The target, a universal stress protein from an Acidobacteriota bacterium: MAVFQKILCPVDFSKTSGHAFVYAAAIAQQFEAELILLHVMEDVPLFTAYSGLPAMDVPPEVEKSARKDLERLAASVGAGKAKVQTVIVRGKSHEAVLKYATEHNVDLIVIGKHGRSQLDYWLFGSVTERVIRRAACPVVVVPGPAEAKEAHPARK

The starting design, a minibinder of 73 residues: SERETRKLIRQYRRFAEGGIREIRRTGLKFVFKYTEVYLKRKIKKHRRHPLIKRELKKMLRAVYRAWEAVEAQ

Predicted starting complex, target first:
């Protein structure tokens, strides 16, 4: 009776999601689970609306780059007992993650935490918050590498 | 016209600056790659217009610098 048979790890290729992937891979290997690396191809970035120029649909080169990166990440798990799959879907990130988890009976979501860095580039802040609120399965939130170091001593 | 050229360069500059800000804010490769491809396609579109092409190449170099800074973190 396996508790975690299907583990979902959303990936946006940030350092935080890469750190979450390390934990997801380790958990998947330990439970001999299926690991699903999910990348959500979002719509045209909102900053484009402020240029006065027509937006461009997401070009094939962008999708190809994402698929290559995702496959490289999957290959880094190495030979083990986890079965690793890569999935790219289109849409809004939190909706796509939740939809996929429900439709594929995901047992565990491993997702990066929104960091406390002065840099606002962490994508999964609002995505992670929304996933935590709505997920029907357990969620593991993994802090970024810098935050993990600070958390090594007992945290409040 | 020269006025239309300057207006277009300003629009591309706003695009590139917006892209750079979003790259720094999010650290997302998707944002970087979208911005990069957009500018590369516009460089090709304006291959016969030296001024526009030169300015777009400057913008593209700035995009690469922004992404390199993200990767160095």
């Amino acid at each position: 009776m396996a508790v975690f048979q299907k583990i979902l790890c959303p990936v946006d290729f940030s350092k935080t999601s890469g750190h979450a992937f390390v934990y997801a891979a380790a958990i998947a290997q330990q439970f001999e689970a299926e690991l699903i690396l999910l990348h959500v191809m979002e719509d045209v970035p909102l900053f484009t609306a402020y240029s006065g120029l027509p937006a461009m649909d997401v070009p094939p080169e962008v999708e190809k780059s994402a698929r290559k990166d995702l496959e490289r990440l999957a290959a880094s798990v190495g030979a083990g007992k986890a079965k690793v799959q890569t999935v790219i879907v289109r849409g809004k990130s939190h909706e796509a993650v939740l939809k996929y988890a429900t439709e594929h009976n995901v047992d565990l979501i491993v997702i990066g935490k929104h960091g406390r860095s002065q840099l606002d580039y962490w994508l999964f802040g609002s995505v992670t918050e929304r996933v935590i609120r709505r997920a029907a399965c357990p969620v593991v939130v993994v802090p970024g590498p810098a935050e993990a170091k600070e958390a090594h001593p007992a945290r409040k | 016209s020269e006025r239309e050229t300057r207006k277009l360069i300003r629009q591309y500059r706003r695009f590139a600056e917006g892209g750079i800000r979003e790259i720094r804010r999010t650290g997302l490769k998707f944002v970087f790659k979208y911005t990069e491809v957009y500018l590369k396609r516009k460089i090709k579109k304006h291959r016969r217009h030296p001024l526009i092409k030169r300015e777009l190449k400057k913008m593209l170099r700035a995009v690469y610098r922004a992404w390199e800074a993200v990767e160095a973190q």

The site centres on a long, largely hydrophobic stretch of the target, from Val44 to Val62. On the binder's first helix, Phe15 meets target Phe47, Thr48 and Ser51, while Gln11 and Arg14 hydrogen bond to the target backbone. From the second helix, binder Phe30, Tyr34 and Tyr38 cover target residues including Met41, Pro45, Leu53 and Met56. Salt bridges join binder Lys29 to target Asp69 and binder Arg41 to target Glu61.

Every structure and change in binding here is computed, and none is measured. Each design is made from, and compared with, the best so far, called the template.

Design 1, Q11S+R14E+F15V, is predicted to bind worse. In the template, binder Gln11 and Arg14 hydrogen bond to the backbone of target Gly52 and Ser51, respectively, and binder Phe15 rests against target Phe47. The mutant cannot be placed reliably, so its contacts are unknown. The first helix plausibly loses its grip, but no single mutation can be blamed.

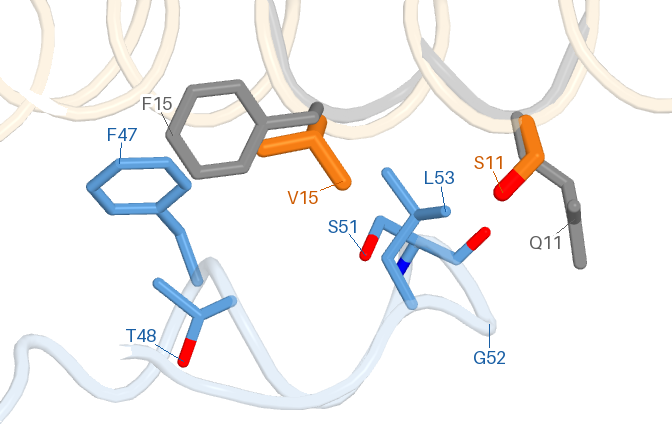
F15V and Q11S, laid onto the template's pose near target Phe47, Thr48, Ser51, Gly52 and Leu53, with old side chains gray, new ones orange and target residues blue. Throughout, dashed lines are the polar contacts of just the one model drawn; only those that persist from model to model count as bonds in the text.

Design 2, K29R+K33V, leaves predicted binding about the same. Binder residue 29 trades its salt bridge with target Asp69 for a hydrogen bond from its own backbone, and residue 33 now meets target Glu61 and Val62 instead of Val62 and Ser65. The binder shifts, gaining contact with target Phe13 and Arg116 while its Phe30 leaves target Met41, Glu42 and Pro45. Gains and losses may cancel, and the template stays.

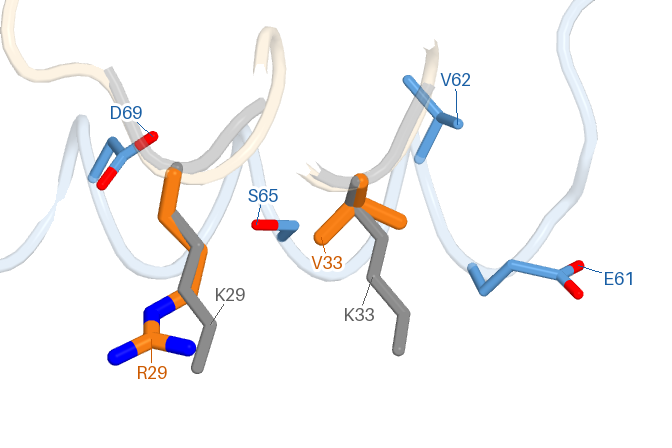
K29R and K33V near target Glu61, Val62, Ser65 and Asp69, with the old binder laid onto the new pose.

Design 3, E22I, is predicted to be severely damaging. Binder Glu22 lies against target Phe47, so a hydrophobic replacement might seem a natural fit, yet no dependable model of the complex emerges. Perhaps the branched isoleucine fits less easily than flexible glutamate, or the charge matters; the contacts do not settle it.

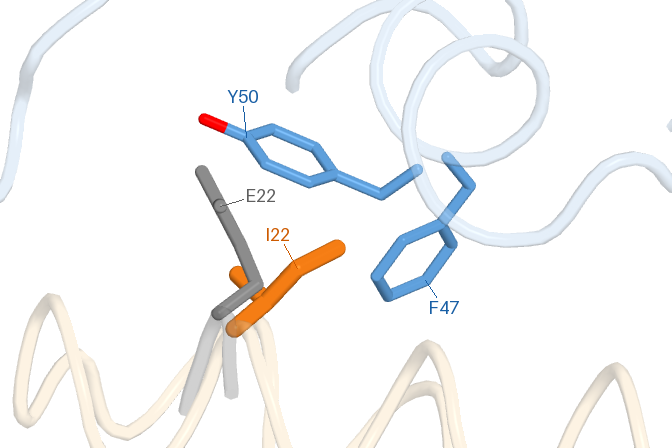
E22I beside target Phe47 and Tyr50.

With Y34F, design 4 is predicted to bind better. Removing the hydroxyl costs a hydrogen bond to the backbone of target Met56, but the ring keeps target Val44, Pro45, Thr48, Met56 and Pro59 as neighbours and adds Phe47 and Val58. Binder Phe15 also gains target Leu53 and Met56, though binder Tyr38 loses its hydrogen bond. A wholly nonpolar ring seems to suit this greasy pocket, and Y34F enters the template.

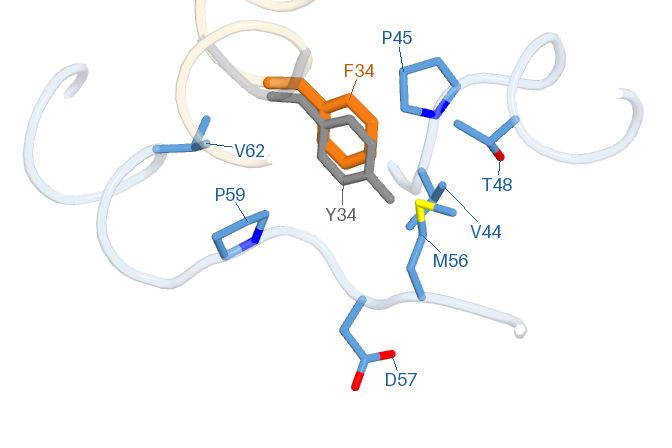
Y34F among target Val44, Pro45, Thr48, Met56 and Pro59.

Design 5 combines G19K+F30W and is predicted to bind far worse. Binder Gly19 only grazes target Phe47, whereas lysine makes hydrogen bonds and side-chain contact with target Phe47 and Tyr50. Binder Trp30 also meets Phe47, abandoning target Met41, Pro45, Val58 and Val62, and binder Glu22 loses its hold on Phe47. The added bulk may disrupt the fit, though the two mutations cannot be separated.

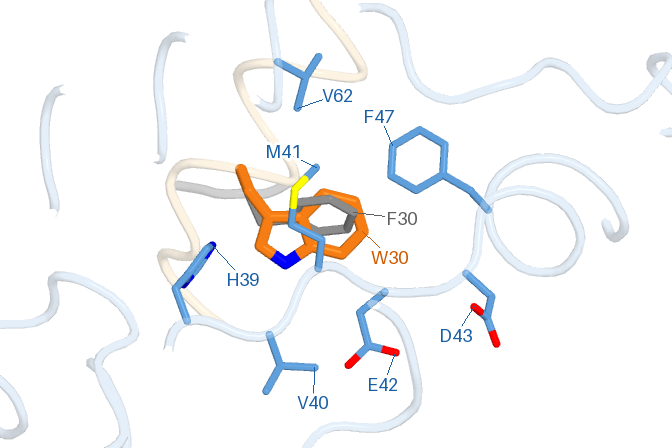
F30W with target His39, Met41, Phe47 and Val62.

Q73N, in design 6's neighbour-independent sense, is not involved here: design 6 carries R25Q+L28F+F34W and is predicted to be highly damaging. In the template, binder Arg25 has no lasting partner, Leu28 leans on target Arg116, and binder Phe34 fills the hydrophobic pocket. The mutant's placement is uncertain. Tryptophan may be too large for that pocket, but the accompanying mutations could also contribute.

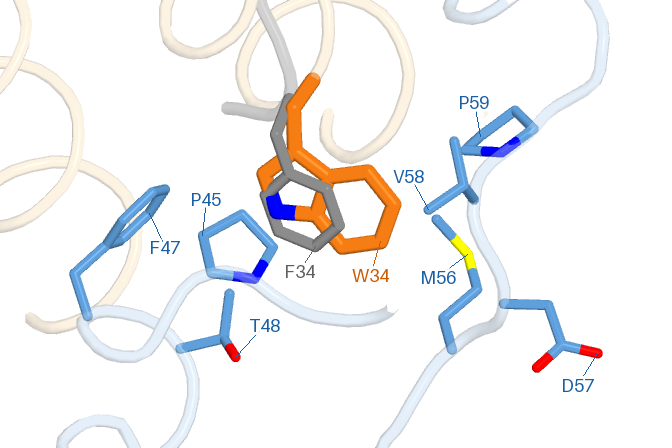
F34W among target Pro45, Phe47, Thr48, Met56, Val58 and Pro59.

Design 7, Q73N, is predicted to be tolerated, with no real change. The binder's terminal residue hydrogen bonds to target Lys15 through its backbone both before and after, which probably explains why shortening the side chain matters so little. The template keeps Gln73.

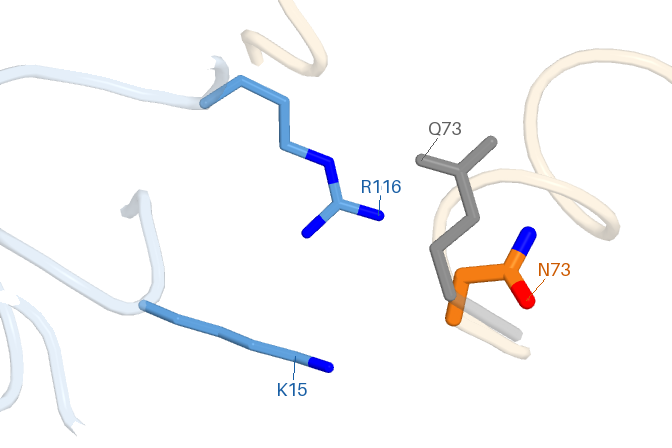
Q73N near target Lys15 and Arg116.

In design 8, R21A+F30D is predicted to be advantageous. Binder position 21 has no persistent target contact in either form. At binder position 30, aspartate gives up the ring's contacts with target Pro45, Val58 and Val62, stays against Met41, and forms a hydrogen bond to His39 on a target strand. Binder Arg14 also gains a bond to the backbone of target Tyr50. Pairing a carboxylate with histidine is a plausible source of the gain, although neither mutation is tested alone. Both are carried forward.

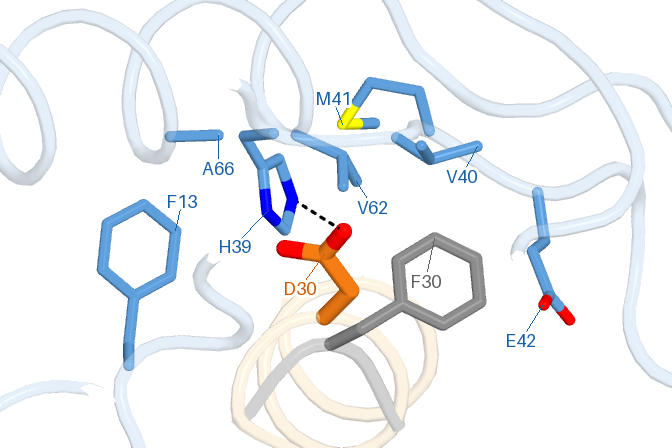
F30D with target Phe13, His39, Met41 and Val62.

Design 9, R14E, is predicted to bind worse. Binder Arg14 donates hydrogen bonds to the backbone of target Tyr50 and Ser51; glutamate cannot do so and hardly reaches either residue. Binder Gln11 also loses its packing against target Gly52. In this template, the loosening of that edge may account for the cost.

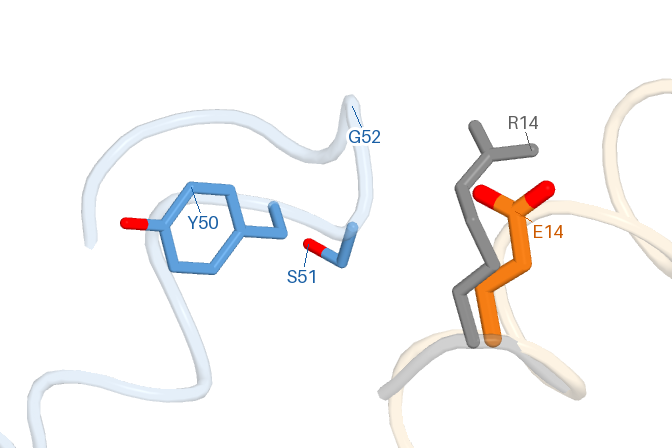
R14E beside target Tyr50, Ser51 and Gly52.

Design 10 introduces V31L and is predicted to bind about as well as the template. The longer side chain reaches target Pro45 and Phe47, where valine only brushes Phe47. Meanwhile binder Phe34 loses target Val44, so packing seems to be redistributed with little net gain. The mutation is not kept.

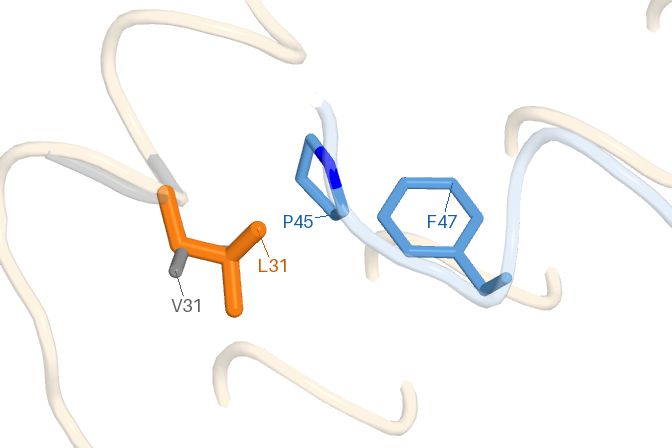
V31L beside target Pro45 and Phe47.

For design 11, D30E, the prediction is worse binding. Glutamate retains the hydrogen bond to target His39 and the contact with Met41, and even adds target Val62. These contacts do not explain the loss. One possibility is that the extra methylene makes the same bond harder to hold in good geometry.

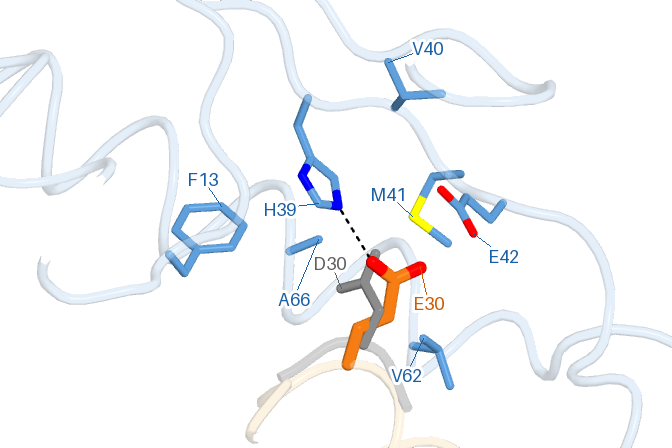
D30E with target His39, Met41 and Val62.

Design 12, R41Q, is predicted to be neutral. Binder Arg41 lies along target Pro59 and forms a salt bridge with target Glu61, while glutamate offers just a hydrogen bond to Glu61. An uncharged polar partner appears sufficient here. The template retains arginine.

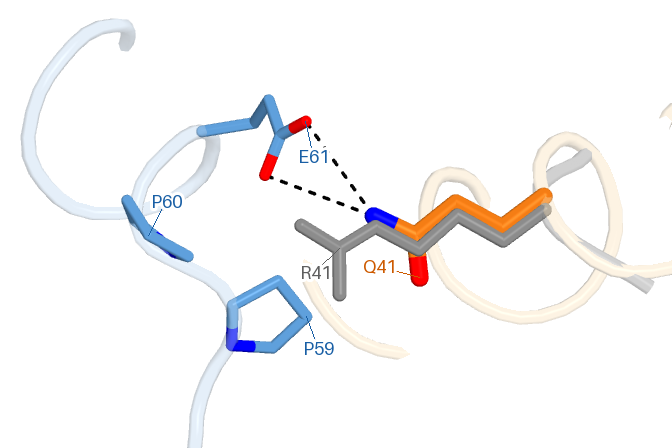
R41Q near target Pro59, Pro60 and Glu61.

Design 13, E22I+F34M+E71G, is predicted to bind much worse. Binder Ile22 keeps target Phe47 and adds Tyr50, and binder Gly71 loses a faint contact with target Lys15. Methionine at binder position 34 covers less of the pocket, missing target Val44, Pro45 and Thr48, and binder Gln11 lets go of target Gly52 and Leu53. Since E22I alone is very damaging in an earlier template, the share due to F34M is unclear.

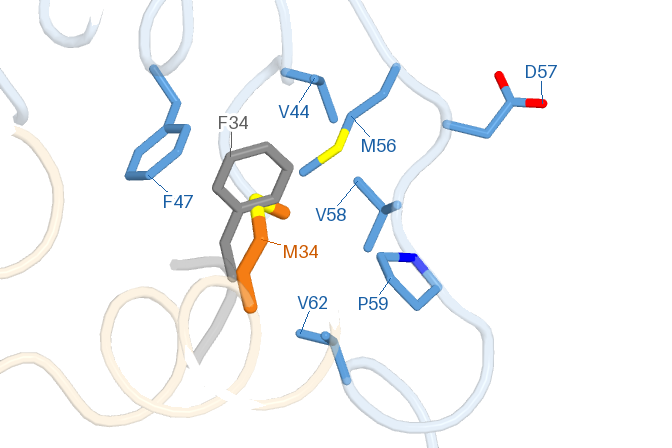
F34M among target Val44, Phe47, Met56, Val58 and Pro59.

F15V on its own, design 14, is predicted to be strongly damaging. Binder Phe15 spans target Phe47, Thr48, Leu53 and Met56, of which valine reaches only Leu53. Binder Gln11, a helical turn away, also loses its hydrogen bond and packing at target Gly52 and Leu53. The large ring therefore seems both to bury hydrophobic surface and to seat the first helix.

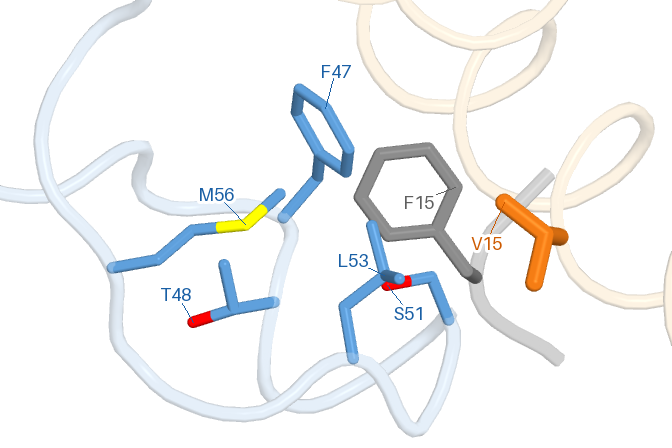
F15V with target Phe47, Thr48, Ser51, Leu53 and Met56.

Design 15 carries G18P+R25V+Q73G, and far worse binding is predicted. In the template, binder Gly18 and Arg25 only skim target Phe47 and Arg116, respectively, and the binder's terminus bonds to target Lys15. The mutant has no trustworthy placement. Proline lacks a backbone NH and could distort the first helix, though its effect is not isolated.

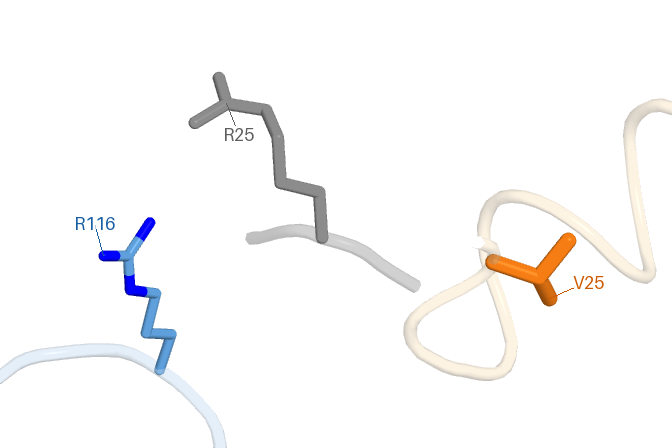
R25V near target Arg116, with the mutant laid onto the template's pose.

Design 16, G27Y+D30I, is predicted to bind far worse. Binder Gly27 sits in a loop, just within reach of target Arg116, and binder Asp30 bonds to target His39. How the mutant would dock is unresolved. Isoleucine cannot supply that side-chain hydrogen bond, and tyrosine may strain a loop suited to glycine; either could matter.

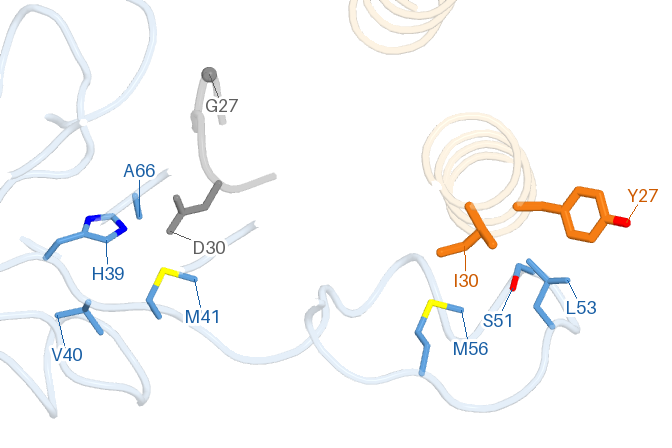
D30I and G27Y laid onto the template's pose, with target His39, Met41, Ser51, Leu53 and Met56.

In design 17, R14L+T26A+Q73S is predicted to be tolerated, without a gain. Binder Leu14 stays against target Ser51 but lacks arginine's hydrogen bonds. Binder position 26 remains at the fringe of target Arg116 and Ser117. Binder Ser73 keeps the backbone bond to target Lys15 and adds a hydrogen bond to Arg116. That may compensate, or the arginine's bonds may be dispensable. The template is unchanged.

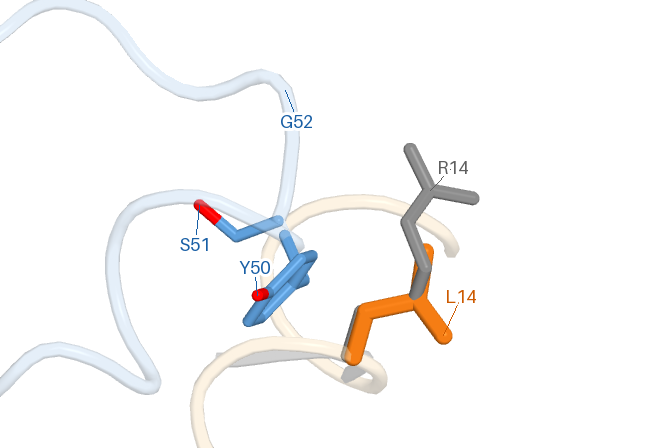
R14L beside target Tyr50, Ser51 and Gly52.

Design 18, K42F+L51E+Y64E, is predicted to bind better. Binder Lys42 has no regular partner, whereas phenylalanine there covers target Leu53. Binder Tyr38 leaves Leu53 for target Pro59 and a hydrogen bond to the backbone of target Asp57. Positions 51 and 64, on the binder's third helix, make no sustained target contact before or after. Wider hydrophobic coverage is a likely contributor, but the lower positive charge could also count. All three mutations join the template.

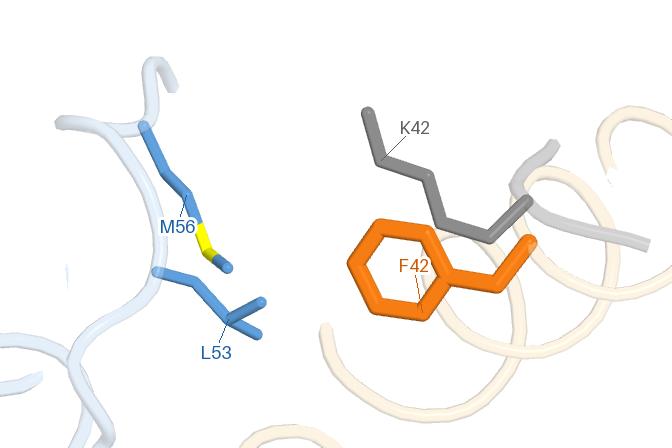
K42F beside target Leu53 and Met56.

Design 19 applies R14E to this template and is predicted to bind about equally well. As in design 9, the bonds to target Tyr50 and Ser51 disappear, along with binder Gln11's packing against target Gly52. This time, however, glutamate stays against Ser51, as leucine does in design 17. That contact may matter more than the hydrogen bonds, or the newer template may better absorb their loss. Arg14 is retained.

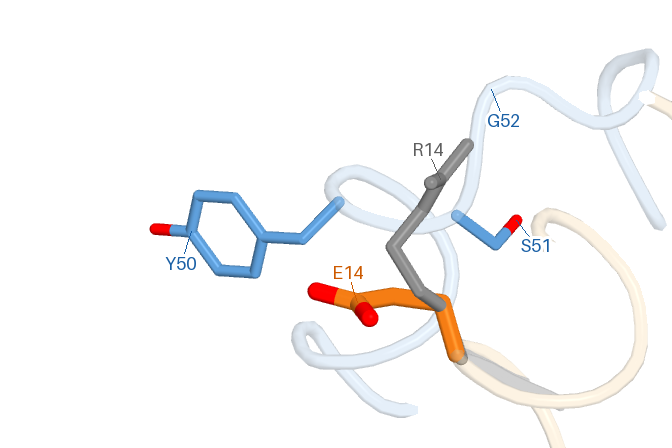
R14E with target Tyr50, Ser51 and Gly52.

The best overall is design 18, which carries R21A+F30D+Y34F+K42F+L51E+Y64E. It is predicted to bind far better than the starting design, and its interface is modelled with confidence.

Its sequence: SERETRKLIRQYRRFAEGGIAEIRRTGLKDVFKFTEVYLKRFIKKHRRHPEIKRELKKMLRAVERAWEAVEAQ

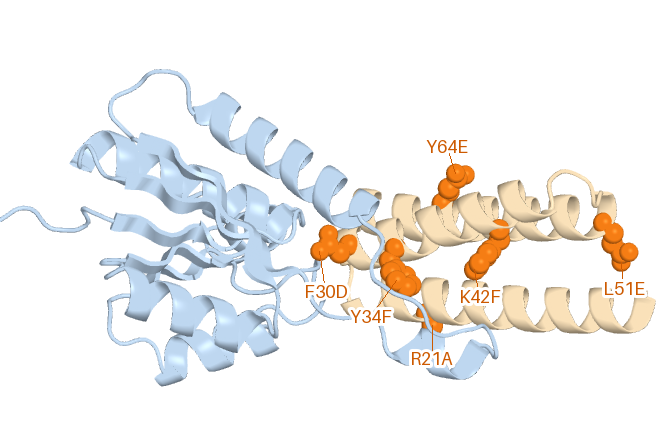
The whole final complex, with the target pale blue, the binder pale orange and side chains that differ from the start as orange spheres.

The predictions favor an aromatic centre against the target's hydrophobic stretch. Binder Phe15 covers target Phe47, Thr48, Leu53 and Met56, and valine is a poor substitute. At binder position 34, phenylalanine does better than tyrosine in the pocket running from target Val44 to Pro59; tryptophan and methionine appear only in damaging combinations. Binder Phe42 extends this surface over target Leu53, although its benefit is seen only alongside other mutations.

Around that centre, the predictions favor a short hydrogen-bonding side chain, aspartate, at binder position 30 facing target His39, and glutamate over isoleucine at binder position 22. The rim is more forgiving: binder positions 29, 33, 41 and 73 accept the substitutions tried, while the tolerance of position 14 depends on context. The changes to avoid are shrinking binder Phe15, lengthening Asp30 and replacing Glu22 with isoleucine. Less certainly, because they come in combinations, the predictions also argue against tryptophan or isoleucine at binder position 30, and against proline or bulky residues in place of its glycines at 18, 19 and 27.